The starting design is a 66-residue minibinder modelled against a DUF2141 domain-containing protein from Betaproteobacteria.

Target: MSASAQAQTAPEPLNCPVLELQGVKPGEGTLRIAVYGSAESFNKKPVFSVTVAAPASSTYRLGLCGVSSAEAAVTLFQDINDNGKMDTNIIGIPSEPWGASGRPVMGPPSWDAAKVPVNGQPIVIKLN

Starting design: MNSVEEIIDQFYQFMVENEDEMSEETLRQFRRLLRELRRERDYDRARRRIRRFLRYFFPFLDQWAQ

Predicted starting complex, target first:
Amino acid sequence: MSASAQAQTAPEPLNCPVLELQGVKPGEGTLRIAVYGSAESFNKKPVFSVTVAAPASSTYRLGLCGVSSAEAAVTLFQDINDNGKMDTNIIGIPSEPWGASGRPVMGPPSWDAAKVPVNGQPIVIKLN
Amino acid sequence: MNSVEEIIDQFYQFMVENEDEMSEETLRQFRRLLRELRRERDYDRARRRIRRFLRYFFPFLDQWAQ
Repeated sequence: MSASAQAQTAPEPLNCPVLELQGVKPGEGTLRIAVYGSAESFNKKPVFSVTVAAPASSTYRLGLCGVSSAEAAVTLFQDINDNGKMDTNIIGIPSEPWGASGRPVMGPPSWDAAKVPVNGQPIVIKLN
Repeated sequence: MNSVEEIIDQFYQFMVENEDEMSEETLRQFRRLLRELRRERDYDRARRRIRRFLRYFFPFLDQWAQ
């Protein structure tokens, strides 16, 4: 058996940062994830986006195999009714689970607050 | 139907429920908008101002609003 055959049994990305989500509502709708690589692009132009059906579990792991920067920021929400939008109440407060990387602060998201090093440690986001 | 007073109260309650997780600058911005809104009598204008302010918190709404 060659080493390459053993590597094929590991579905996780080899050199990609791992994103771990906690607090997913199991089986409800779609997870919509945006990944940013710089302050200039933060909240404007993601490096890439991921859309995936919500798993049957409250946790979910995926590889972010598009990140080449030393730091990244991740934002996401769980689109419960799968309408492609974050639903809000009448004044604009999200009514669907959402999250961001970095420090858990309530306030305007900024690159400085959301950025985390891309260093081989999982990026963990607990949804609100 | 919500009144202008009701949506301002909802905005106030959101600030109070989350103030422990907000920076001093963010709280200052909330309180400033609240003071301005107390003189606002147009429901639609008040709602738009609140929604515009809160979109700043949740910028992924702009990306996913399409």

The binder's third helix makes most of the contacts, running from the target's Ile90–Ile93 loop, past Trp98, to the strands bearing Ala34 and Phe77. Its first helix and the following loop reach the target's Ile91, Ile93 and Met106. Every structure and binding change here is calculated by a model, and none is measured. All edits are to the binder.

## Candidate 1: Glu21Val

Glu21, in a binder loop, rests against the target's Met106. What happens with valine there?

Result: Predicted binding is improved, and this becomes the working design. Val21 packs against the target's Pro104, Val105 and Met106 and forms a backbone-to-backbone hydrogen bond with Met106. This nonpolar stretch probably suits valine better than a charged group.

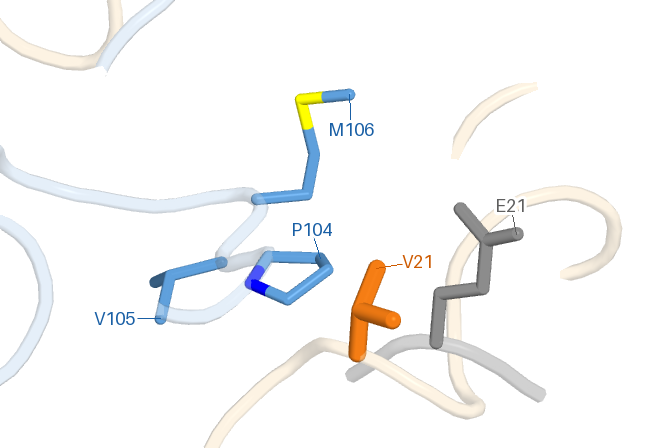
Glu21Val beside the target's Pro104, Val105 and Met106, with the old side chain gray, the new orange and the target blue. The close-ups each come from a single predicted structure, whose polar contacts are dashed; the text follows the consensus of the predictions, so the two can differ.

## Candidate 2: Tyr56Phe and Gln66Asn

Tyr56 grazes the target's Pro108 and Pro109, and the terminal Gln66 brushes its Gly84 and Lys85. Does trimming both matter?

Result: Predicted binding is essentially unchanged, so the working design stays. Phe56 remains peripheral and Asn66 has no lasting contact, suggesting little is at stake in either edit.

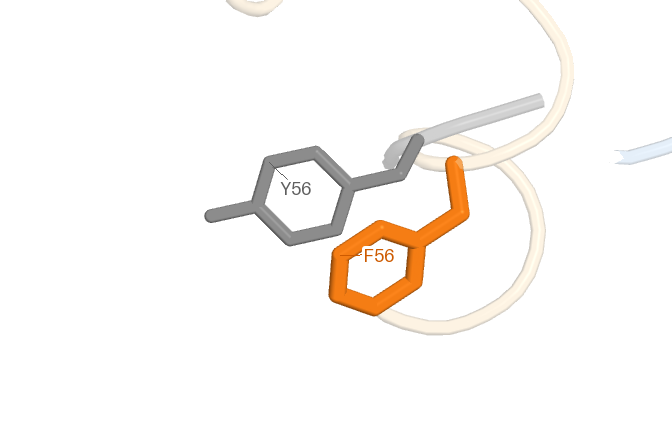
Tyr56Phe, with no target residue near enough to draw.

## Candidate 3: Phe57Met and Phe58Trp

In the third helix, Phe57 lies on the target's Met106, Gly107 and Pro108, and Phe58 on its Pro94, Trp98 and Met106. How do a flexible chain and a larger ring fare?

Result: The pair comes out behind in the prediction and is dropped. Trp58 keeps the same partners, while Met57 loses the target's Met106. Thinner coverage there may contribute, though either edit could be responsible.

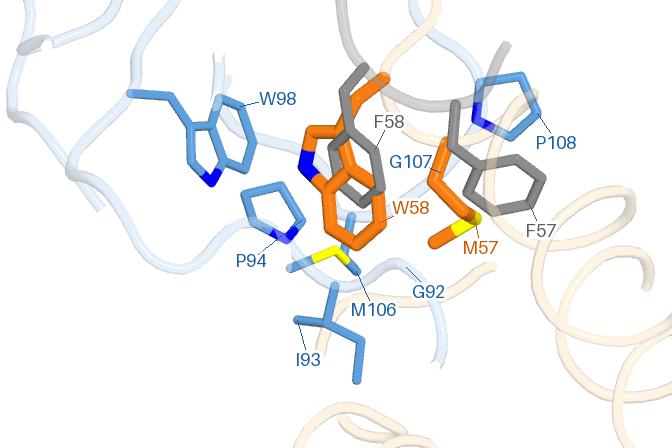
Phe57Met and Phe58Trp among the target's Pro94, Trp98 and Met106–Pro108.

## Candidate 4: Arg47Met

Arg47, in the third helix, hydrogen-bonds to the backbone of the target's Ile90. Can uncharged methionine stand in?

Result: The predicted loss is large, and Arg47 stays. Met47 packs on the target's Ile90 and Ile91, but the hydrogen bond goes, as does one from the binder's Arg51 to the target's Asn89. These changes alone need not explain the loss.

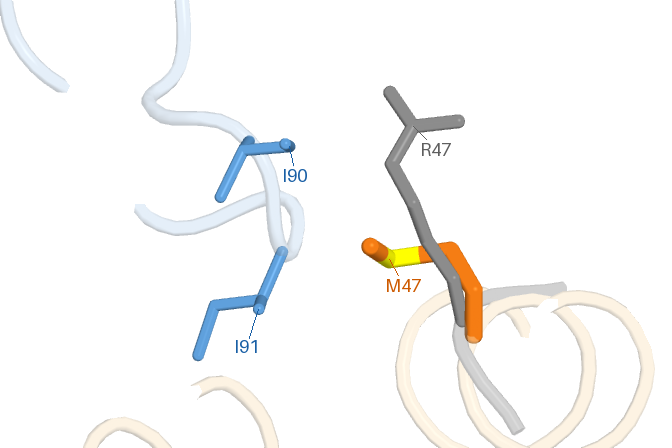
Arg47Met beside the target's Ile90 and Ile91.

## Candidate 5: Phe14His and Arg47His

Phe14, in the first helix, touches the target's Ile93 and Met106, while Arg47 bonds to its Ile90 backbone. What do two histidines do?

Result: Predicted binding is far weaker, and neither is kept. The model cannot place the binder with confidence, so contacts offer no explanation.

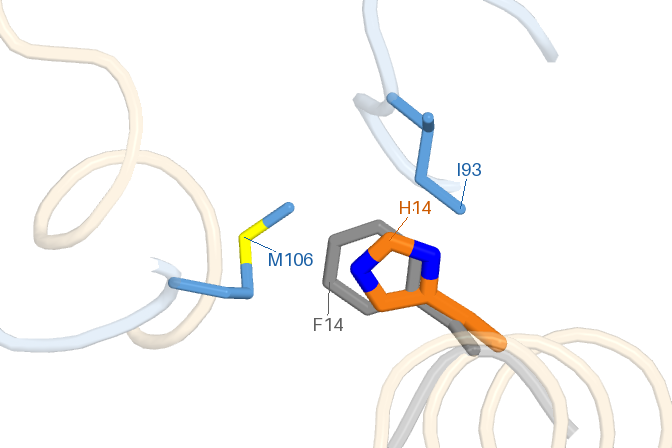
Phe14His with the target's Ile93 and Met106.

## Candidate 6: Arg47Leu and Tyr56Arg

Arg47 still bonds to the target's Ile90, and Tyr56 skims its Pro108 and Pro109. What if leucine takes the first position and arginine the second?

Result: A predicted gain makes this the working design. Leu47 packs against the target's Ile90 and Ile91, a natural match for a branched hydrocarbon, while Arg56 stays marginal. Yet Met47 had the same partners and shed the same hydrogen bonds, so contacts do not explain the contrast. Leucine's shape or the accompanying arginine could matter.

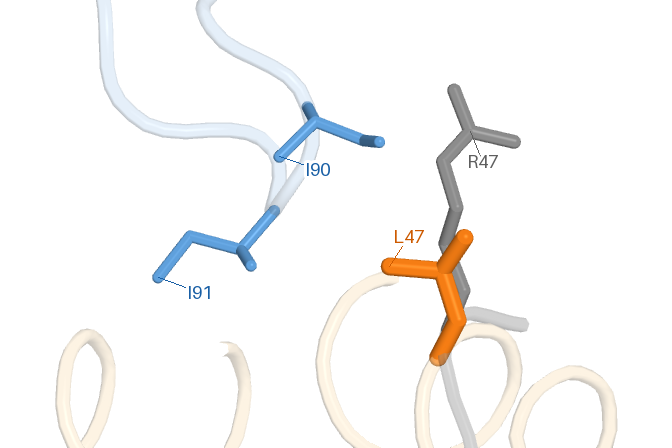
Arg47Leu beside the target's Ile90 and Ile91.

## Candidate 7: Gln63Met

Gln63, late in the third helix, hydrogen-bonds to the target's Tyr36. How does a nonpolar replacement compare?

Result: The prediction hardly moves, and Gln63 remains. Met63 packs on the target's Ala34, Tyr36 and Pro46, while the binder's Trp64 loses Ala34. Gains and losses apparently cancel.

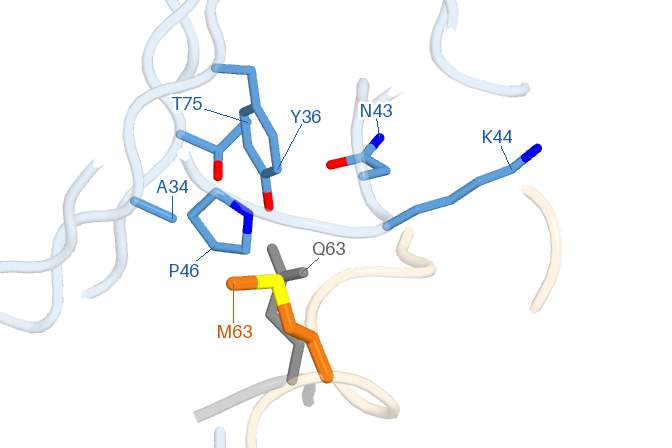
Gln63Met near the target's Ala34, Tyr36 and Pro46.

## Candidate 8: Phe57Asn and Trp64Val

Phe57 covers the target's Met106–Pro108, and Trp64 lies on its strands at Arg32, Ile33, Ala34 and Phe77. Can smaller residues serve?

Result: This candidate falls far behind in the prediction and is discarded. No reliable pose emerges. Removing two aromatic rings plausibly costs too much packing, but their shares cannot be separated.

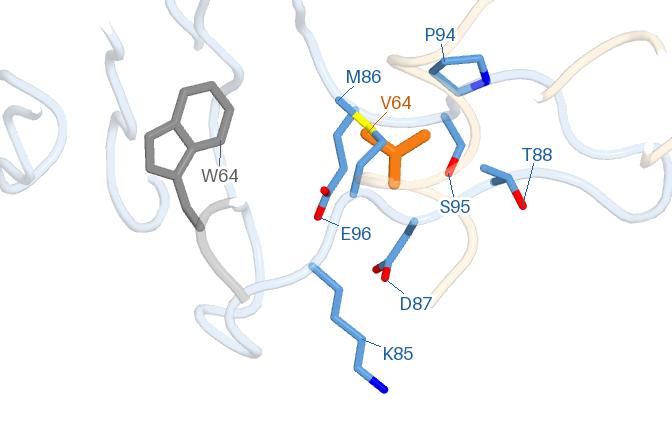
Trp64Val, overlaid on the earlier design's pose, with the target's Lys85–Thr88 and Pro94–Glu96.

## Candidate 9: Met22Phe and Leu54Ile

The loop residue Met22 touches the target's Met106, and Leu54, in the third helix, meets its Ile91 and Ile93. Both edits stay hydrophobic, so what follows?

Result: The modelled interaction gets much weaker, and both are dropped. Phe22 still reaches Met106, but Ile54 trades Ile91 for the target's Gly92. The binder's Val21 also loses its backbone bond and two packing partners, suggesting a displaced loop.

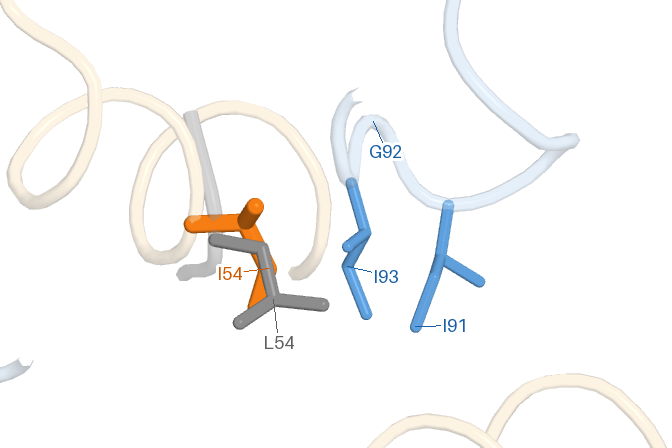
Leu54Ile against the target's Ile91, Gly92 and Ile93.

## Candidate 10: Met22Val

Met22 packs on the target's Met106. What does valine, as a lone edit, do here?

Result: Predicted binding is sharply reduced, so Met22 stays. Val22 keeps that contact, but the binder's Phe57 loses the target's Pro108, and Trp64 exchanges the target's Arg32 for Leu76. Methionine's flexible chain may help seat the binder in a way neither valine nor phenylalanine copies.

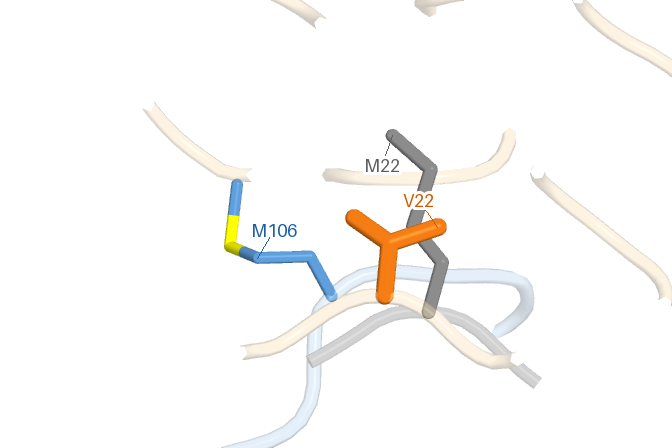
Met22Val beside the target's Met106.

## Candidate 11: Arg56Tyr and Phe58Leu

Arg56 only brushes the target's Pro108 and Pro109, while Phe58 nestles against its Pro94, Trp98 and Met106. What comes of restoring tyrosine and introducing leucine?

Result: A large predicted loss leaves the working design in place. Tyr56 is peripheral, and Leu58 makes only glancing contacts, missing Trp98. The lost ring is the likelier cause, though it is not tested alone.

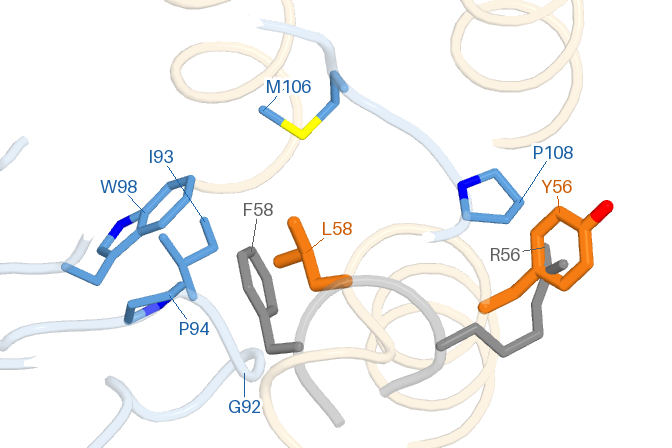
Phe58Leu and Arg56Tyr with the target's Pro94, Trp98, Met106 and Pro108.

## Candidate 12: Val21Glu and Phe57Leu

Val21 lies along the target's Pro104–Met106, and Phe57 along its Met106–Pro108. How do glutamate and leucine manage this stretch?

Result: Predicted binding is weaker, and neither edit is retained. Glu21 keeps the backbone bond without the packing, and Leu57 merely grazes the target. This fits the idea that nonpolar coverage matters here beyond the hydrogen bond.

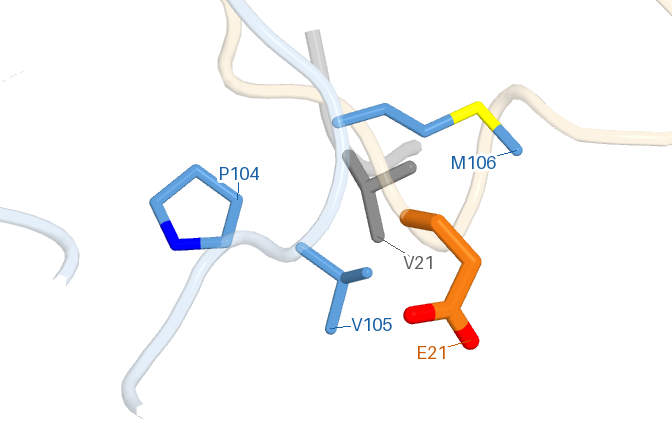
Val21Glu beside the target's Pro104, Val105 and Met106.

## Candidate 13: Leu54Ile and Phe60Pro

Leu54 contacts the target's Ile91 and Ile93, and Phe60 its Trp98. What do isoleucine and proline do within the third helix?

Result: The modelled interaction weakens greatly, and the pair is set aside. Ile54 again loses Ile91, while Pro60 leaves Trp98 and just brushes the target's Asn43. Both residues are less comfortable in helices than those they replace, so either could disturb the fit.

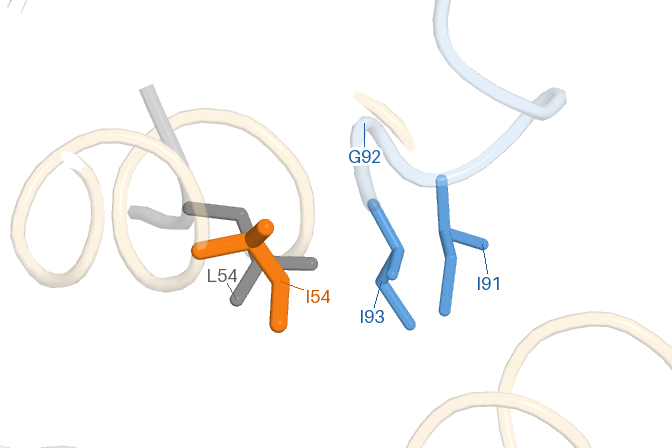
Leu54Ile with the target's Ile91–Ile93.

## Candidate 14: Arg51Gly and Phe57Met

Arg51 bonds to the target's Ile90 backbone and packs on its Ile91, while Phe57 spans its Met106–Pro108. Can glycine and methionine take over?

Result: They come out far behind in the prediction and are dropped. Gly51 loses the bond and nearly all packing, and Met57 again misses Met106. Glycine may also loosen the helix.

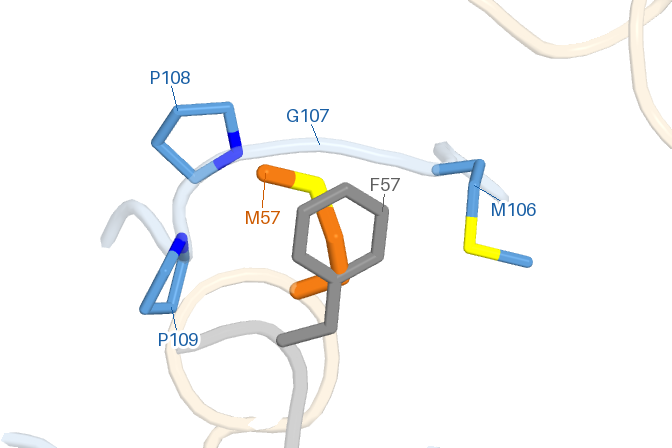
Phe57Met along the target's Met106–Pro109.

## Candidate 15: Phe14Ser and Leu54Phe

Phe14 touches the target's Ile93 and Met106, and Leu54 its Ile91 and Ile93. What if one shrinks as the other grows?

Result: Predicted binding is about level, so the working design stands. Ser14 scarcely reaches Ile93, but Phe54 keeps both isoleucines and adds Met106. The new ring may compensate for the one removed.

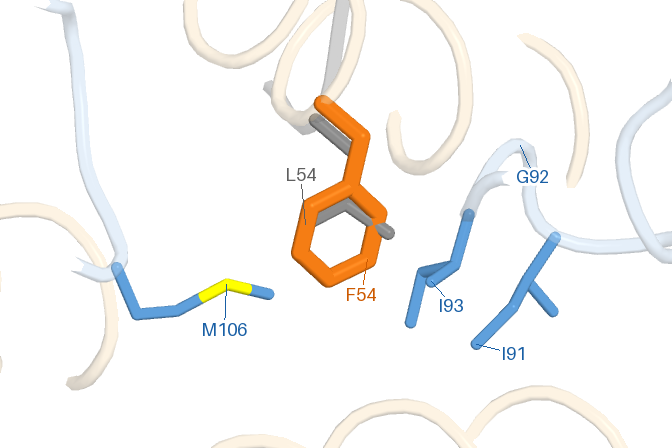
Leu54Phe among the target's Ile91–Ile93 and Met106.

## Candidate 16: Tyr43Phe and Pro59Ala

In the third helix, Tyr43 grazes the target's Ile90 and Pro59 packs on its Pro109. What follows from removing a hydroxyl and a proline?

Result: The modelled interaction gets stronger, and this becomes the working design. Phe43 stays marginal and Ala59 has no persistent contact. Elsewhere, Arg51 regains its bond to the target's Asn89, Phe58 reaches the target's Ile93, and Asp62 replaces Trp64 against the target's Phe77, although Gln63 loses its hydrogen bond. Alanine may let the helix settle differently, but neither edit is isolated.

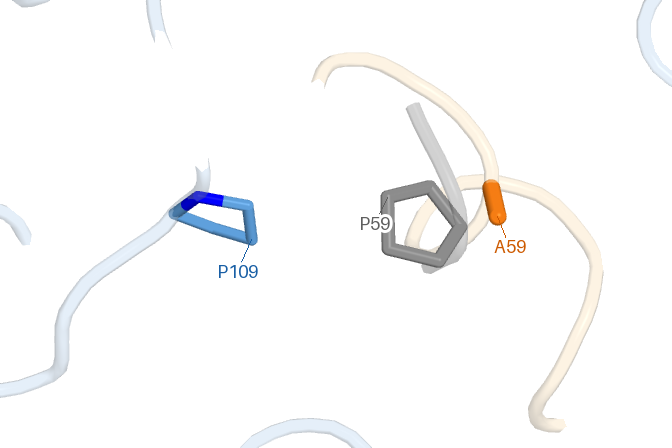
Pro59Ala near the target's Pro109.

## Candidate 17: Leu61His

Leu61, in the third helix, packs on the target's Met86 and Trp98. How does a polar ring do?

Result: Predicted binding is reduced, and Leu61 stays. His61 moves to the target's Asn43, Lys44 and Pro46, hydrogen-bonding with the first two. These bonds apparently fail to repay the lost hydrophobic packing.

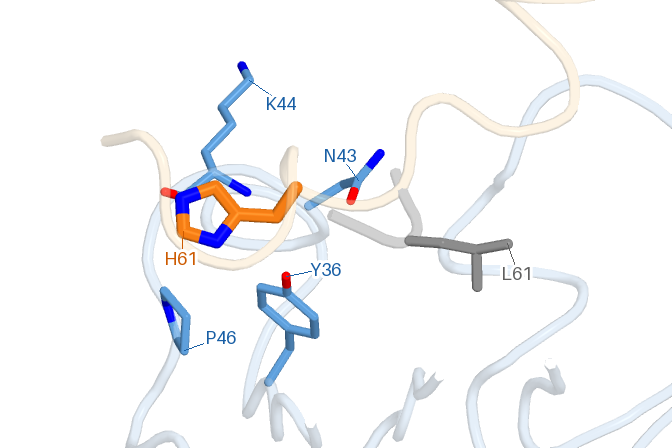
Leu61His with the target's Tyr36, Asn43, Lys44 and Pro46, the old binder overlaid on the new pose.

## The final design and the target's preferences

Candidate 16 is the best overall, carrying Glu21Val, Tyr43Phe, Arg47Leu, Tyr56Arg and Pro59Ala. Its interface is confidently modelled, and its predicted binding is far stronger than the starting design's.

Final design: MNSVEEIIDQFYQFMVENEDVMSEETLRQFRRLLRELRRERDFDRALRRIRRFLRRFFAFLDQWAQ

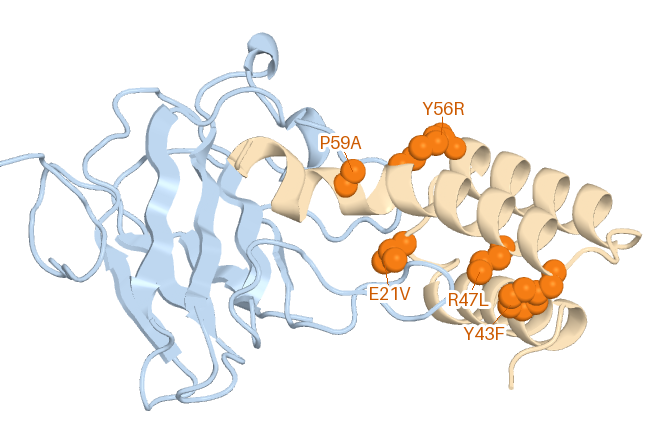
The final complex, target pale blue and binder pale orange, with side chains that differ from the start as orange spheres.

The predictions favor hydrophobic coverage of two target loops. Against Pro104–Pro108, they favor the binder's Val21, flexible Met22 and aromatic Phe57. Against Ile90–Ile93, they favor Leu47, Leu54 and the backbone-bonding Arg51, with Phe54 tolerated alongside Ser14. Toward the helix end, the binder's Phe58 and Leu61 cover the target's Trp98, flanked by Phe60, while Trp64 lies on the strands. Binder positions 56, 63 and 66 appear more forgiving.

The clearest things to avoid, from single edits, are glutamate at binder position 21, valine at 22, methionine at 47 and histidine at 61. Paired edits also caution against isoleucine at 54, glycine at 51 and removing the rings at 57, 58, 60 or 64. In these predictions, side-chain shape matters as well as hydrophobicity.